The target is an 8-oxo-dGTP diphosphatase from Planctomycetia, or possibly one domain of it. The site combines a helix, neighbouring strands and their connecting loops. The binder is a nanobody, numbered sequentially rather than by an antibody scheme. All structures and binding effects here are computed, not measured.

Target sequence: MKQIAIAVVEHQDRFLIGQRPAGVALAGLWEFPGGKMHATETPEQAAVRECLEETGLVVAAKFRYPDRAHVYAHDAVQLHFVACEPSDPSAVPLAPFRWIARQELSNFEFPAGNRELLAILAQ

Starting nanobody: QVQLQESGGGLVQAGGSLRLSCAASGRTVSDLVLGWFRQAPGKEREFVAAVLMGGGNTYYADSVKGRFTISRDNAKNTVFLQMNSLKPEDTAVYYCAGWPVILSGSNAPGEIYWGKGTQVTVSS

In silico complex, binder last:
């Protein structure tokens, strides 16, 4: 089972999300920064690394939302959702990532594995 | 208090190489991710490369992959950036930076420690 760390970056009631690029399956869906954990990483380390690589932003891990196992058509993943905040709130994220208000999250379509996280964030 | 001191910047012709060094000192330096950012005139500061504390895990901005190599000497708390195949677009002030992965203590926000920067100029 693939181990995936997701950086759920929050600042001033906004979340850092970006649209998946064209040319792949599920193109157009939105996602938090994240990716596959290296064998020697904790979820916190992987979330911070993936956020830096994908968005250019330095973040720090605060706590973990509940983990989720999810089965996609051809793969099973363990999702580690790591709550993060930016270390420099004035830094500008790399495209396509941008800050989206909490109440606006329902306007975006995310991969099914994020469903429970999004229910938590909507509160 | 953490202090970061860069060295090794200078003027080099396109295609050339430079090696930057950053000496980190202070309490808890061994717990930091260490890395490099750069800022060209009129542009936002951008990530270049980083290395995790305690491990060999490294990451690079796409614009420098294959040309730059970051390494860390944990015993000396020093990070190096070997820059090869330099291009005029690499001209910038290069800053050493350090940051924690996990917020410590009473949930204080993380802080990025910055060096003063070293100028790298690549002439055509």
């Amino acid at each position: 089972m693939k181990q995936i760390a997701i950086a759920v970056v929050e600042h001033q009631d906004r979340f850092l999300i970006g649209q998946r690029p064209a040319g792949v399956a599920l193109a157009g869906l939105w996602e938090f920064p994240g990716g596959k954990m290296h064998a020697t990483e904790t979820p916190e380390q992987a979330a911070v690394r993936e956020c830096l690589e994908e968005t250019g932003l330095v973040v720090a891990a605060k706590f973990r939302y509940p983990d989720r196992a999810h089965v996609y058509a051809h793969d099973a993943v363990q999702l580690h959702f790591v709550a993060c905040e930016p270390s420099d709130p004035s830094a500008v994220p790399l495209a396509p990532f941008r800050w989206i208000a909490r109440q606006e999250l329902s306007n975006f379509e995310f991969p099914a594995g994020n469903r429970e996280l999004l229910a938590i964030l909507a509160q | 208090q953490v202090q970061l001191q860069e060295s090794g910047g200078g003027l080099v012709q396109a295609g050339g190489s430079l090696r930057l060094s950053c000496a980190a000192s202070g309490r808890t330096v061994s717990d930091l991710v260490l890395g490099w950012f750069r800022q060209a005139p009129g542009k936002e500061r951008e990530f270049v490369a980083a290395v995790l504390m305690g491990g060999g895990n490294t990451y690079y901005a796409d614009s420098v992959k294959g040309r730059f190599t970051i390494s860390r000497d944990n015993a000396k708390n020093t990070v190096f950036l070997q820059m090869n195949s330099l291009k005029p677009e690499d001209t910038a002030v290069y800053y050493c930076a350090g940051w924690p992965v996990i917020l410590s203590g009473s949930n204080a926000p993380g802080e990025i420690y910055w060096g003063k920067g070293t100028q790298v100029t690549v002439s055509s």

Initially, the binder's CDR2 meets target Thr40, Glu41 and the helix at Arg49, Leu52 and Glu53. CDR3 reaches from target Glu44 to Ser87, with binder residues 101 and 103 forming backbone hydrogen bonds to target Ala61. Framework residues Phe37 and Phe47 cover target Val58 and Leu52, respectively. Each trial mutates the incumbent, the best design so far.

Trial 1, p.Leu52Asn/p.Tyr59Asn/p.Ile112Gly, ranks lower than the starting design. Binder Leu52 had rested on target Glu41, Tyr59 on the helix, and Ile112 on target Val58 and Ser87. The variant has no reliable pose, plausibly because all three replacements remove nonpolar surface.

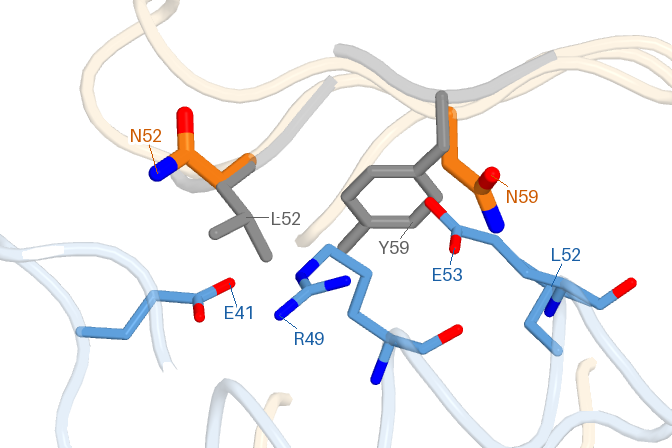
Mutations p.Tyr59Asn/p.Leu52Asn overlaid on the earlier pose near target Glu41, Arg49, Leu52 and Glu53, with old side chains gray, new ones orange and target residues blue. Each close-up shows one of several predicted models, with close polar atoms joined by dashes; the description keeps to bonds found in a majority of the models.

Trial 2, p.Gly55Asn/p.Tyr59Trp/p.Pro100Thr, ranks far higher and becomes the incumbent. Binder Trp59 keeps tyrosine's contacts with target Arg49 and Leu52 but trades Glu53 for Val48. Binder Asn55 grazes target Thr40 and Gln45, while Thr100, like proline, only brushes the strand. Binder Phe37 also gains target Leu52, and Val101 gains Val48. The broader indole may cover the helix's nonpolar patch better, although no mutation is isolated.

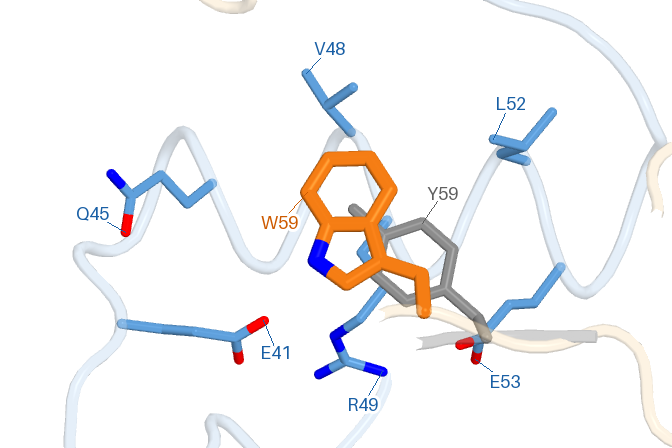
Mutation p.Tyr59Trp beside target Val48, Arg49, Leu52 and Glu53.

In trial 3, p.Ile102Leu/p.Leu103Phe/p.Gly110Asn scores far below the incumbent. These CDR3 positions had touched target Glu44, the strand around Ala61, and, lightly, Glu85 and Ser87. No dependable pose emerges. A ring at binder position 103 might crowd the backbone pairing, but either other mutation could be responsible.

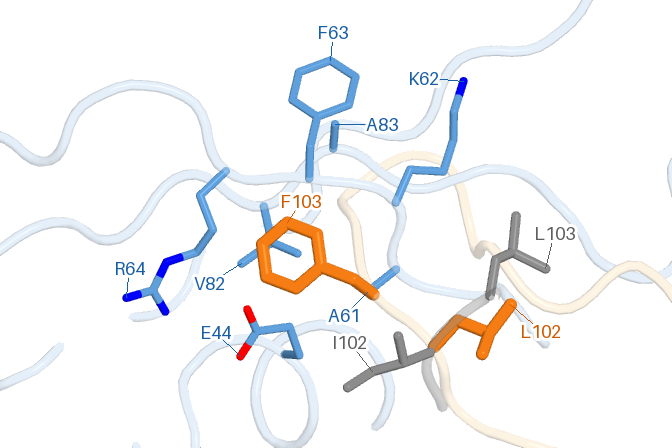
Mutations p.Leu103Phe/p.Ile102Leu overlaid on the earlier pose near target Glu44, Ala61 and Lys62.

Trial 4, p.Leu52Ile/p.Asn55Tyr/p.Val101Phe, is predicted to bind much worse. In the incumbent, binder Leu52 and Asn55 lie by target Gln45, and Val101 nestles against Glu44, Gln45 and Val48 while bonding to Ala61. The variant's placement is uncertain; phenylalanine may be too large for this space between helix and strand.

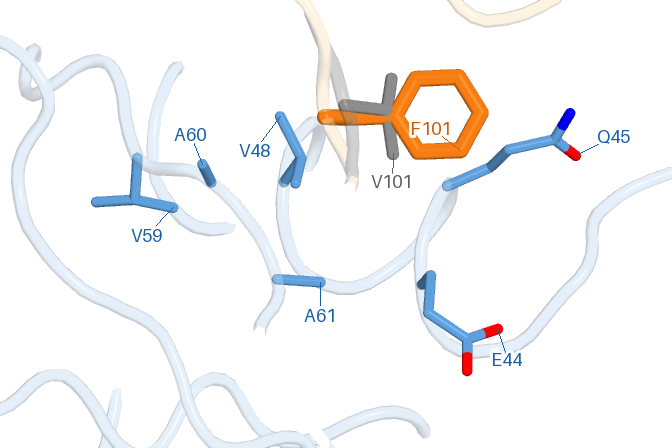
Mutation p.Val101Phe among target Glu44, Gln45, Val48 and Ala61.

With p.Gly54Ser/p.Gly110Val, trial 5 ranks about level, and the incumbent stays. Binder Ser54, like glycine, finds no lasting partner. Val110 turns a glancing contact into packing against target Ala60, Glu85, Pro86 and Ser87, but binder Leu103 loses Ala60. The gain and loss may cancel.

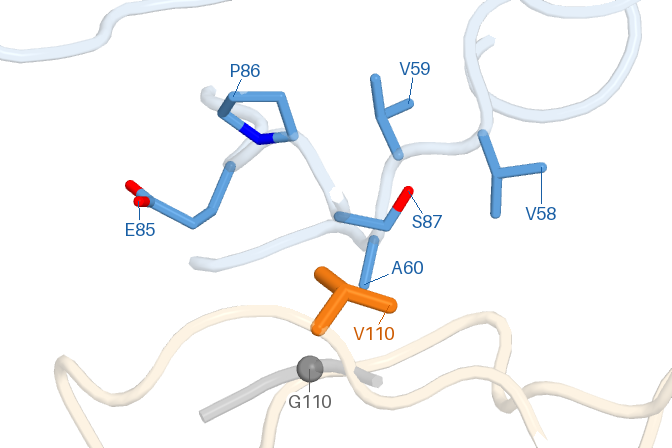
Mutation p.Gly110Val beside target Ala60, Glu85, Pro86 and Ser87.

Trial 6, p.Leu52Phe/p.Leu103Val, ranks better, and both mutations are carried forward. Binder Phe52 lies on target Gln45, as leucine did. Val103 retains target Ala60 and the Ala61 backbone bond but gives up Lys62 and Glu85. Binder Asn55 gains a hydrogen bond to target Gln45, Trp59 exchanges Val48 and Leu52 for Glu53, and Phe37 leaves Val58. Valine's preference for extended backbones and phenylalanine's flat face could each help.

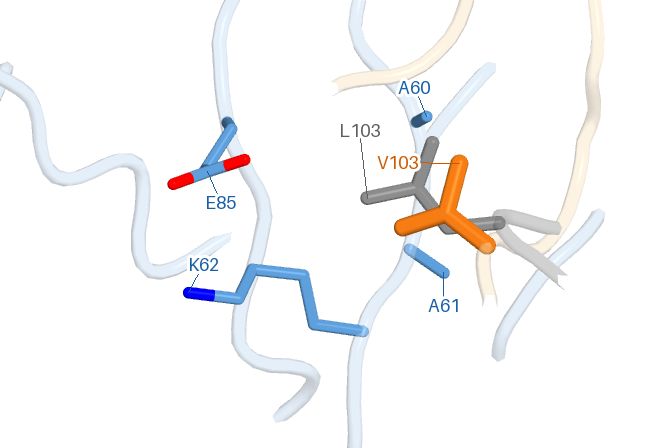
Mutation p.Leu103Val beside target Ala60, Ala61, Lys62 and Glu85.

Trial 7, p.Pro109Ala/p.Ile112Val, ranks far worse. Binder Pro109 had only skimmed target Glu85 and Pro86, whereas Ile112 sat against Val58 and Ser87. The model cannot settle on a pose, perhaps because alanine loosens CDR3 or valine reaches the target less well.

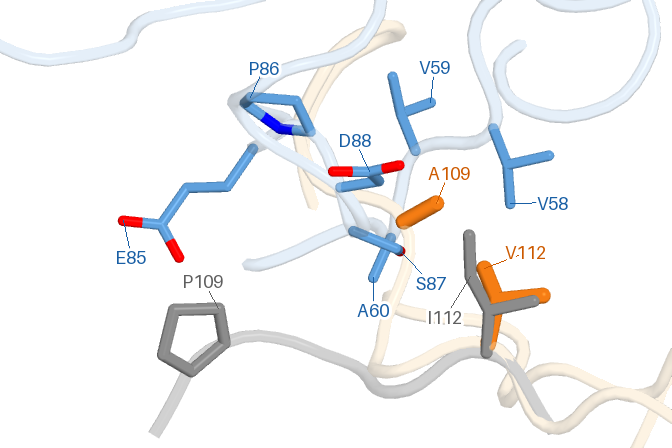
Mutations p.Ile112Val/p.Pro109Ala overlaid on the earlier pose near target Val58, Glu85, Pro86 and Ser87.

The lone mutation of trial 8, p.Phe52Asn, scores far below the incumbent. The binder's ring had covered target Gln45, and with asparagine there is no reliable pose. Although glutamine is polar, this position appears to need nonpolar surface to lie against it.

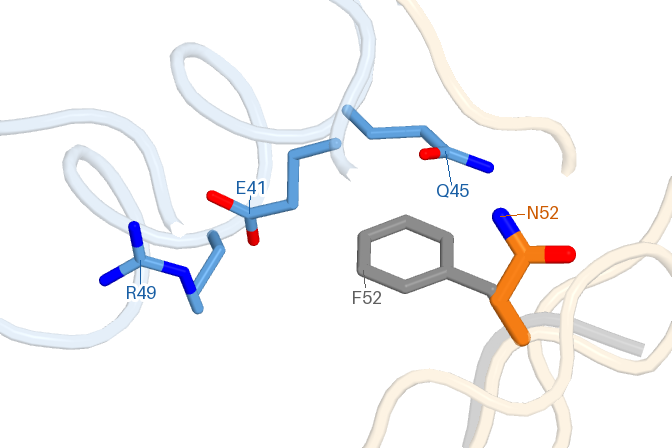
Mutation p.Phe52Asn overlaid on the earlier pose near target Glu41, Gln45 and Arg49.

Trial 9, p.Asn55Arg/p.Val103Ile/p.Gly105Tyr, ranks much lower. Binder Asn55 had hydrogen-bonded to target Gln45 and the Thr40 backbone, Val103 had paired with the strand, and Gly105 had no steady partner. No convincing complex results. Arginine may be too long to reproduce asparagine's bonds, though all three mutations add bulk.

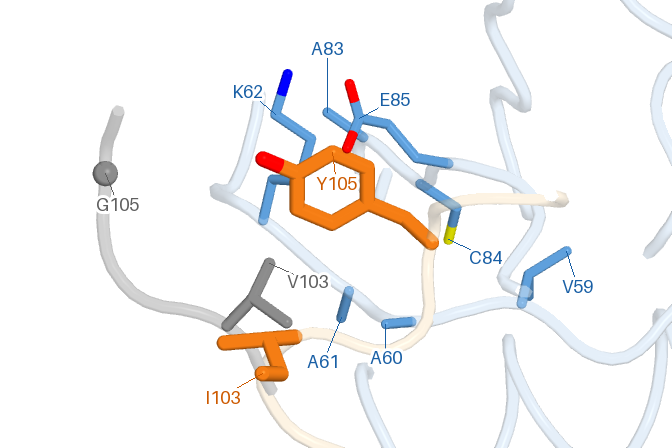
Mutations p.Gly105Tyr/p.Val103Ile overlaid on the earlier pose near target Ala60, Ala61, Lys62 and Glu85.

In trial 10, p.Phe52Arg is predicted to bind far worse. The packing of binder Phe52 on target Gln45 gives way to an uncertain pose. Target Glu41 offers an opposite charge nearby, but Arg49 is also close. As with asparagine, a polar replacement seems a poor substitute for the ring.

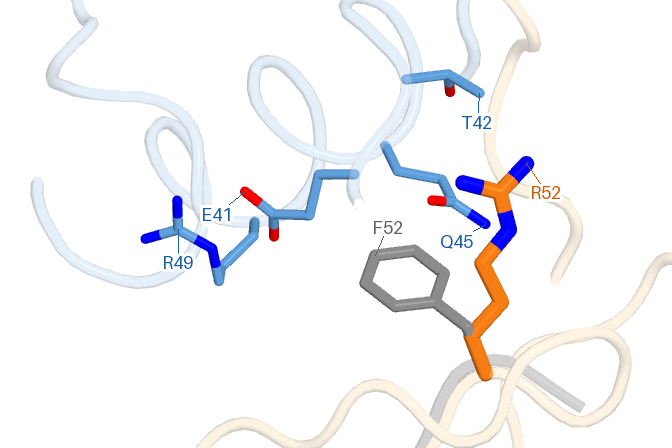
Mutation p.Phe52Arg overlaid on the earlier pose near target Glu41, Gln45 and Arg49.

Trial 11, p.Gly54Ser, scores above the incumbent and replaces it. Where glycine made no steady contact, the binder's serine hydrogen-bonds to target Gln45, adding a polar link with little bulk. It made no such bond in trial 5, alongside Val110 and before Phe52 and Val103 arrived, so its value probably depends on context.

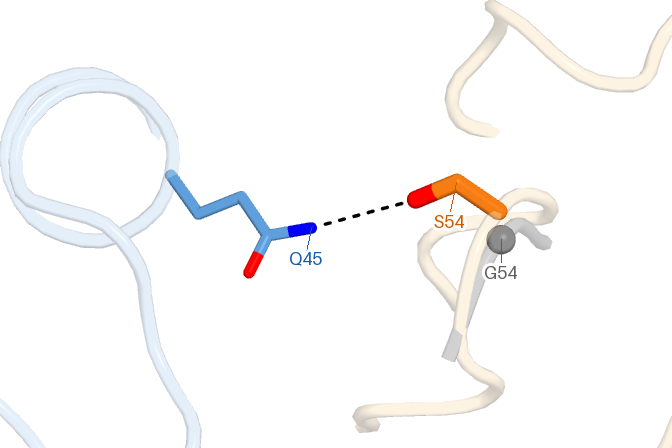
Mutation p.Gly54Ser beside target Gln45.

Trial 12, p.Val101Glu/p.Ile102Tyr/p.Gly110Thr, ranks far lower. In the incumbent, the backbones of binder Val101 and Gly110 bond to target Ala61 and Glu85, respectively, and Ile102 leans on Glu44. The variant is not placed reliably. Repulsion between the new glutamate and target Glu44 is one possible cause.

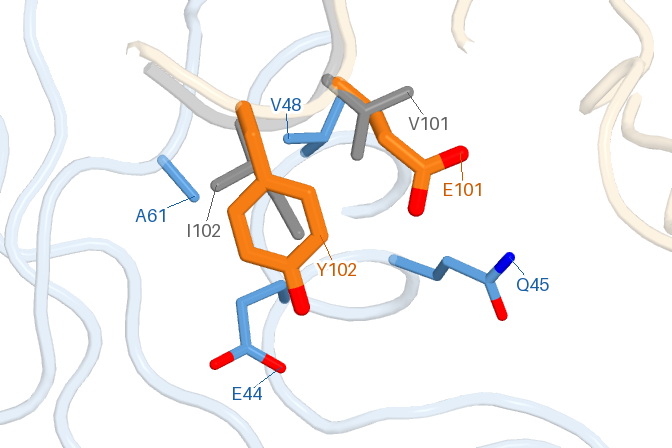
Mutations p.Val101Glu/p.Ile102Tyr near target Glu44, Gln45, Val48 and Ala61.

For trial 13, p.Phe52Tyr/p.Trp59Lys/p.Val103His, predicted binding is much worse. Binder Phe52 had covered target Gln45; Trp59 had spanned Arg49, Leu52 and Glu53; and Val103 had touched Ala60 and Lys62. Each replacement is more polar, which may explain the lack of a settled pose without singling out any one.

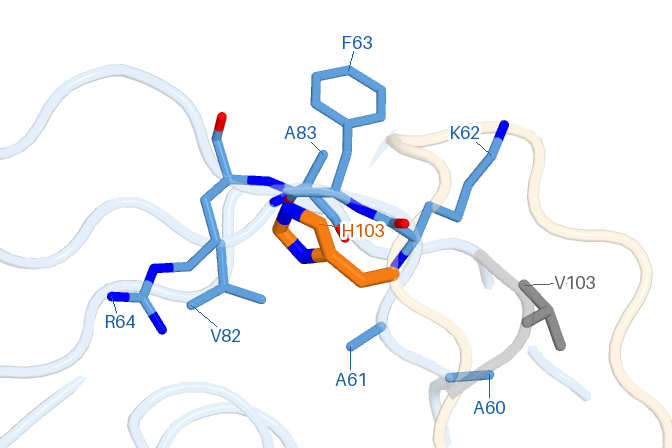
Mutation p.Val103His overlaid on the earlier pose near target Ala60, Ala61 and Lys62.

Trial 14, p.Pro109Ile/p.Glu111Tyr/p.Ile112Val, ranks far worse. Binder Pro109 and Glu111 had only grazed target Glu85 and Ser87, while Ile112 supplied the packing on Val58 and Ser87. The pose is again uncertain. As in trial 7, proline and isoleucine are replaced together, so their roles cannot be separated.

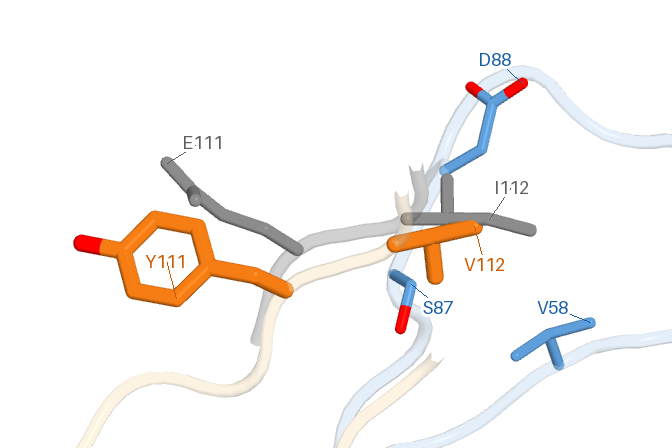
Mutations p.Ile112Val/p.Glu111Tyr near target Val58, Ser87 and Asp88.

Trial 15, p.Trp99Arg/p.Val103Thr, scores far below the incumbent. Binder Trp99 had covered target Leu52 and Val58, and Val103 had lain along the strand. No reliable pose remains. A charge probably suits that hydrophobic patch poorly, although threonine's hydroxyl may also be costly.

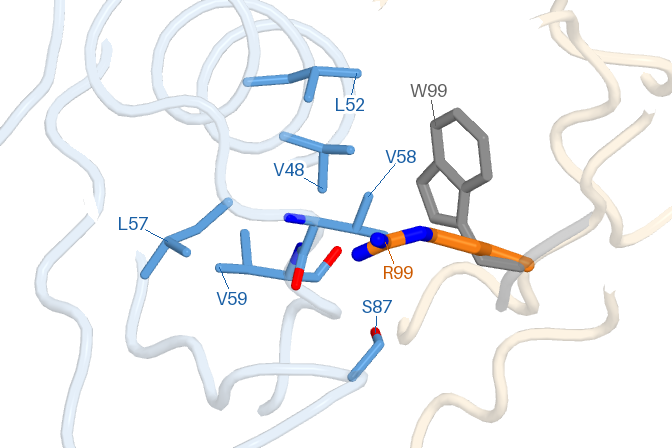
Mutation p.Trp99Arg overlaid on the earlier pose near target Val48, Leu52 and Val58.

The best design comes from trial 11 and carries p.Leu52Phe/p.Gly54Ser/p.Gly55Asn/p.Tyr59Trp/p.Pro100Thr/p.Leu103Val. It ranks far higher than the start, and its interface is predicted with confidence.

Final nanobody: QVQLQESGGGLVQAGGSLRLSCAASGRTVSDLVLGWFRQAPGKEREFVAAVFMSNGNTWYADSVKGRFTISRDNAKNTVFLQMNSLKPEDTAVYYCAGWTVIVSGSNAPGEIYWGKGTQVTVSS

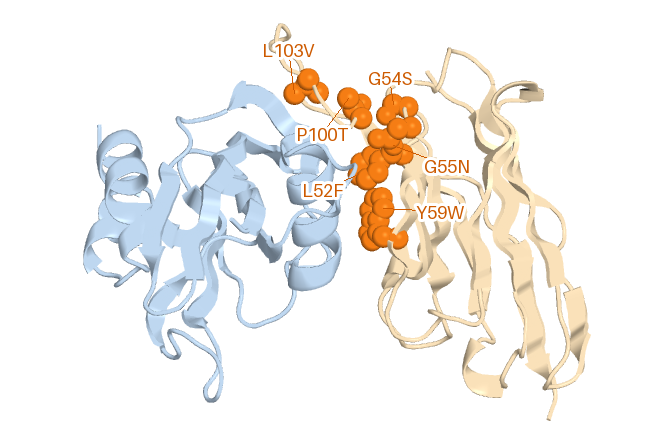
The final complex, with the target pale blue, the binder pale orange and side chains that differ from the start as orange spheres.

The predictions favor aromatic cover for the target's hydrophobic patch: binder Phe37, Phe47, Trp59 and Trp99 all meet target Leu52, while Trp99 and Ile112 meet Val58. At target Gln45, they favor a nonpolar ring at binder position 52, with small hydrogen-bonding side chains at 54 and 55 and Asn57 bonding to nearby target Thr40. Along the strand, they favor compact valines at binder positions 101 and 103, whose backbones pair with target Ala61, supported by Ile102 against target Glu44 and the Gly110 backbone bond to target Glu85.

The clearest changes to avoid are asparagine or arginine at binder position 52, each tested alone. Evidence from combined mutations also argues, less firmly, against bulk or polarity at 101 and 103, charge in place of Trp59 or Trp99, and replacing Pro109 while shortening Ile112.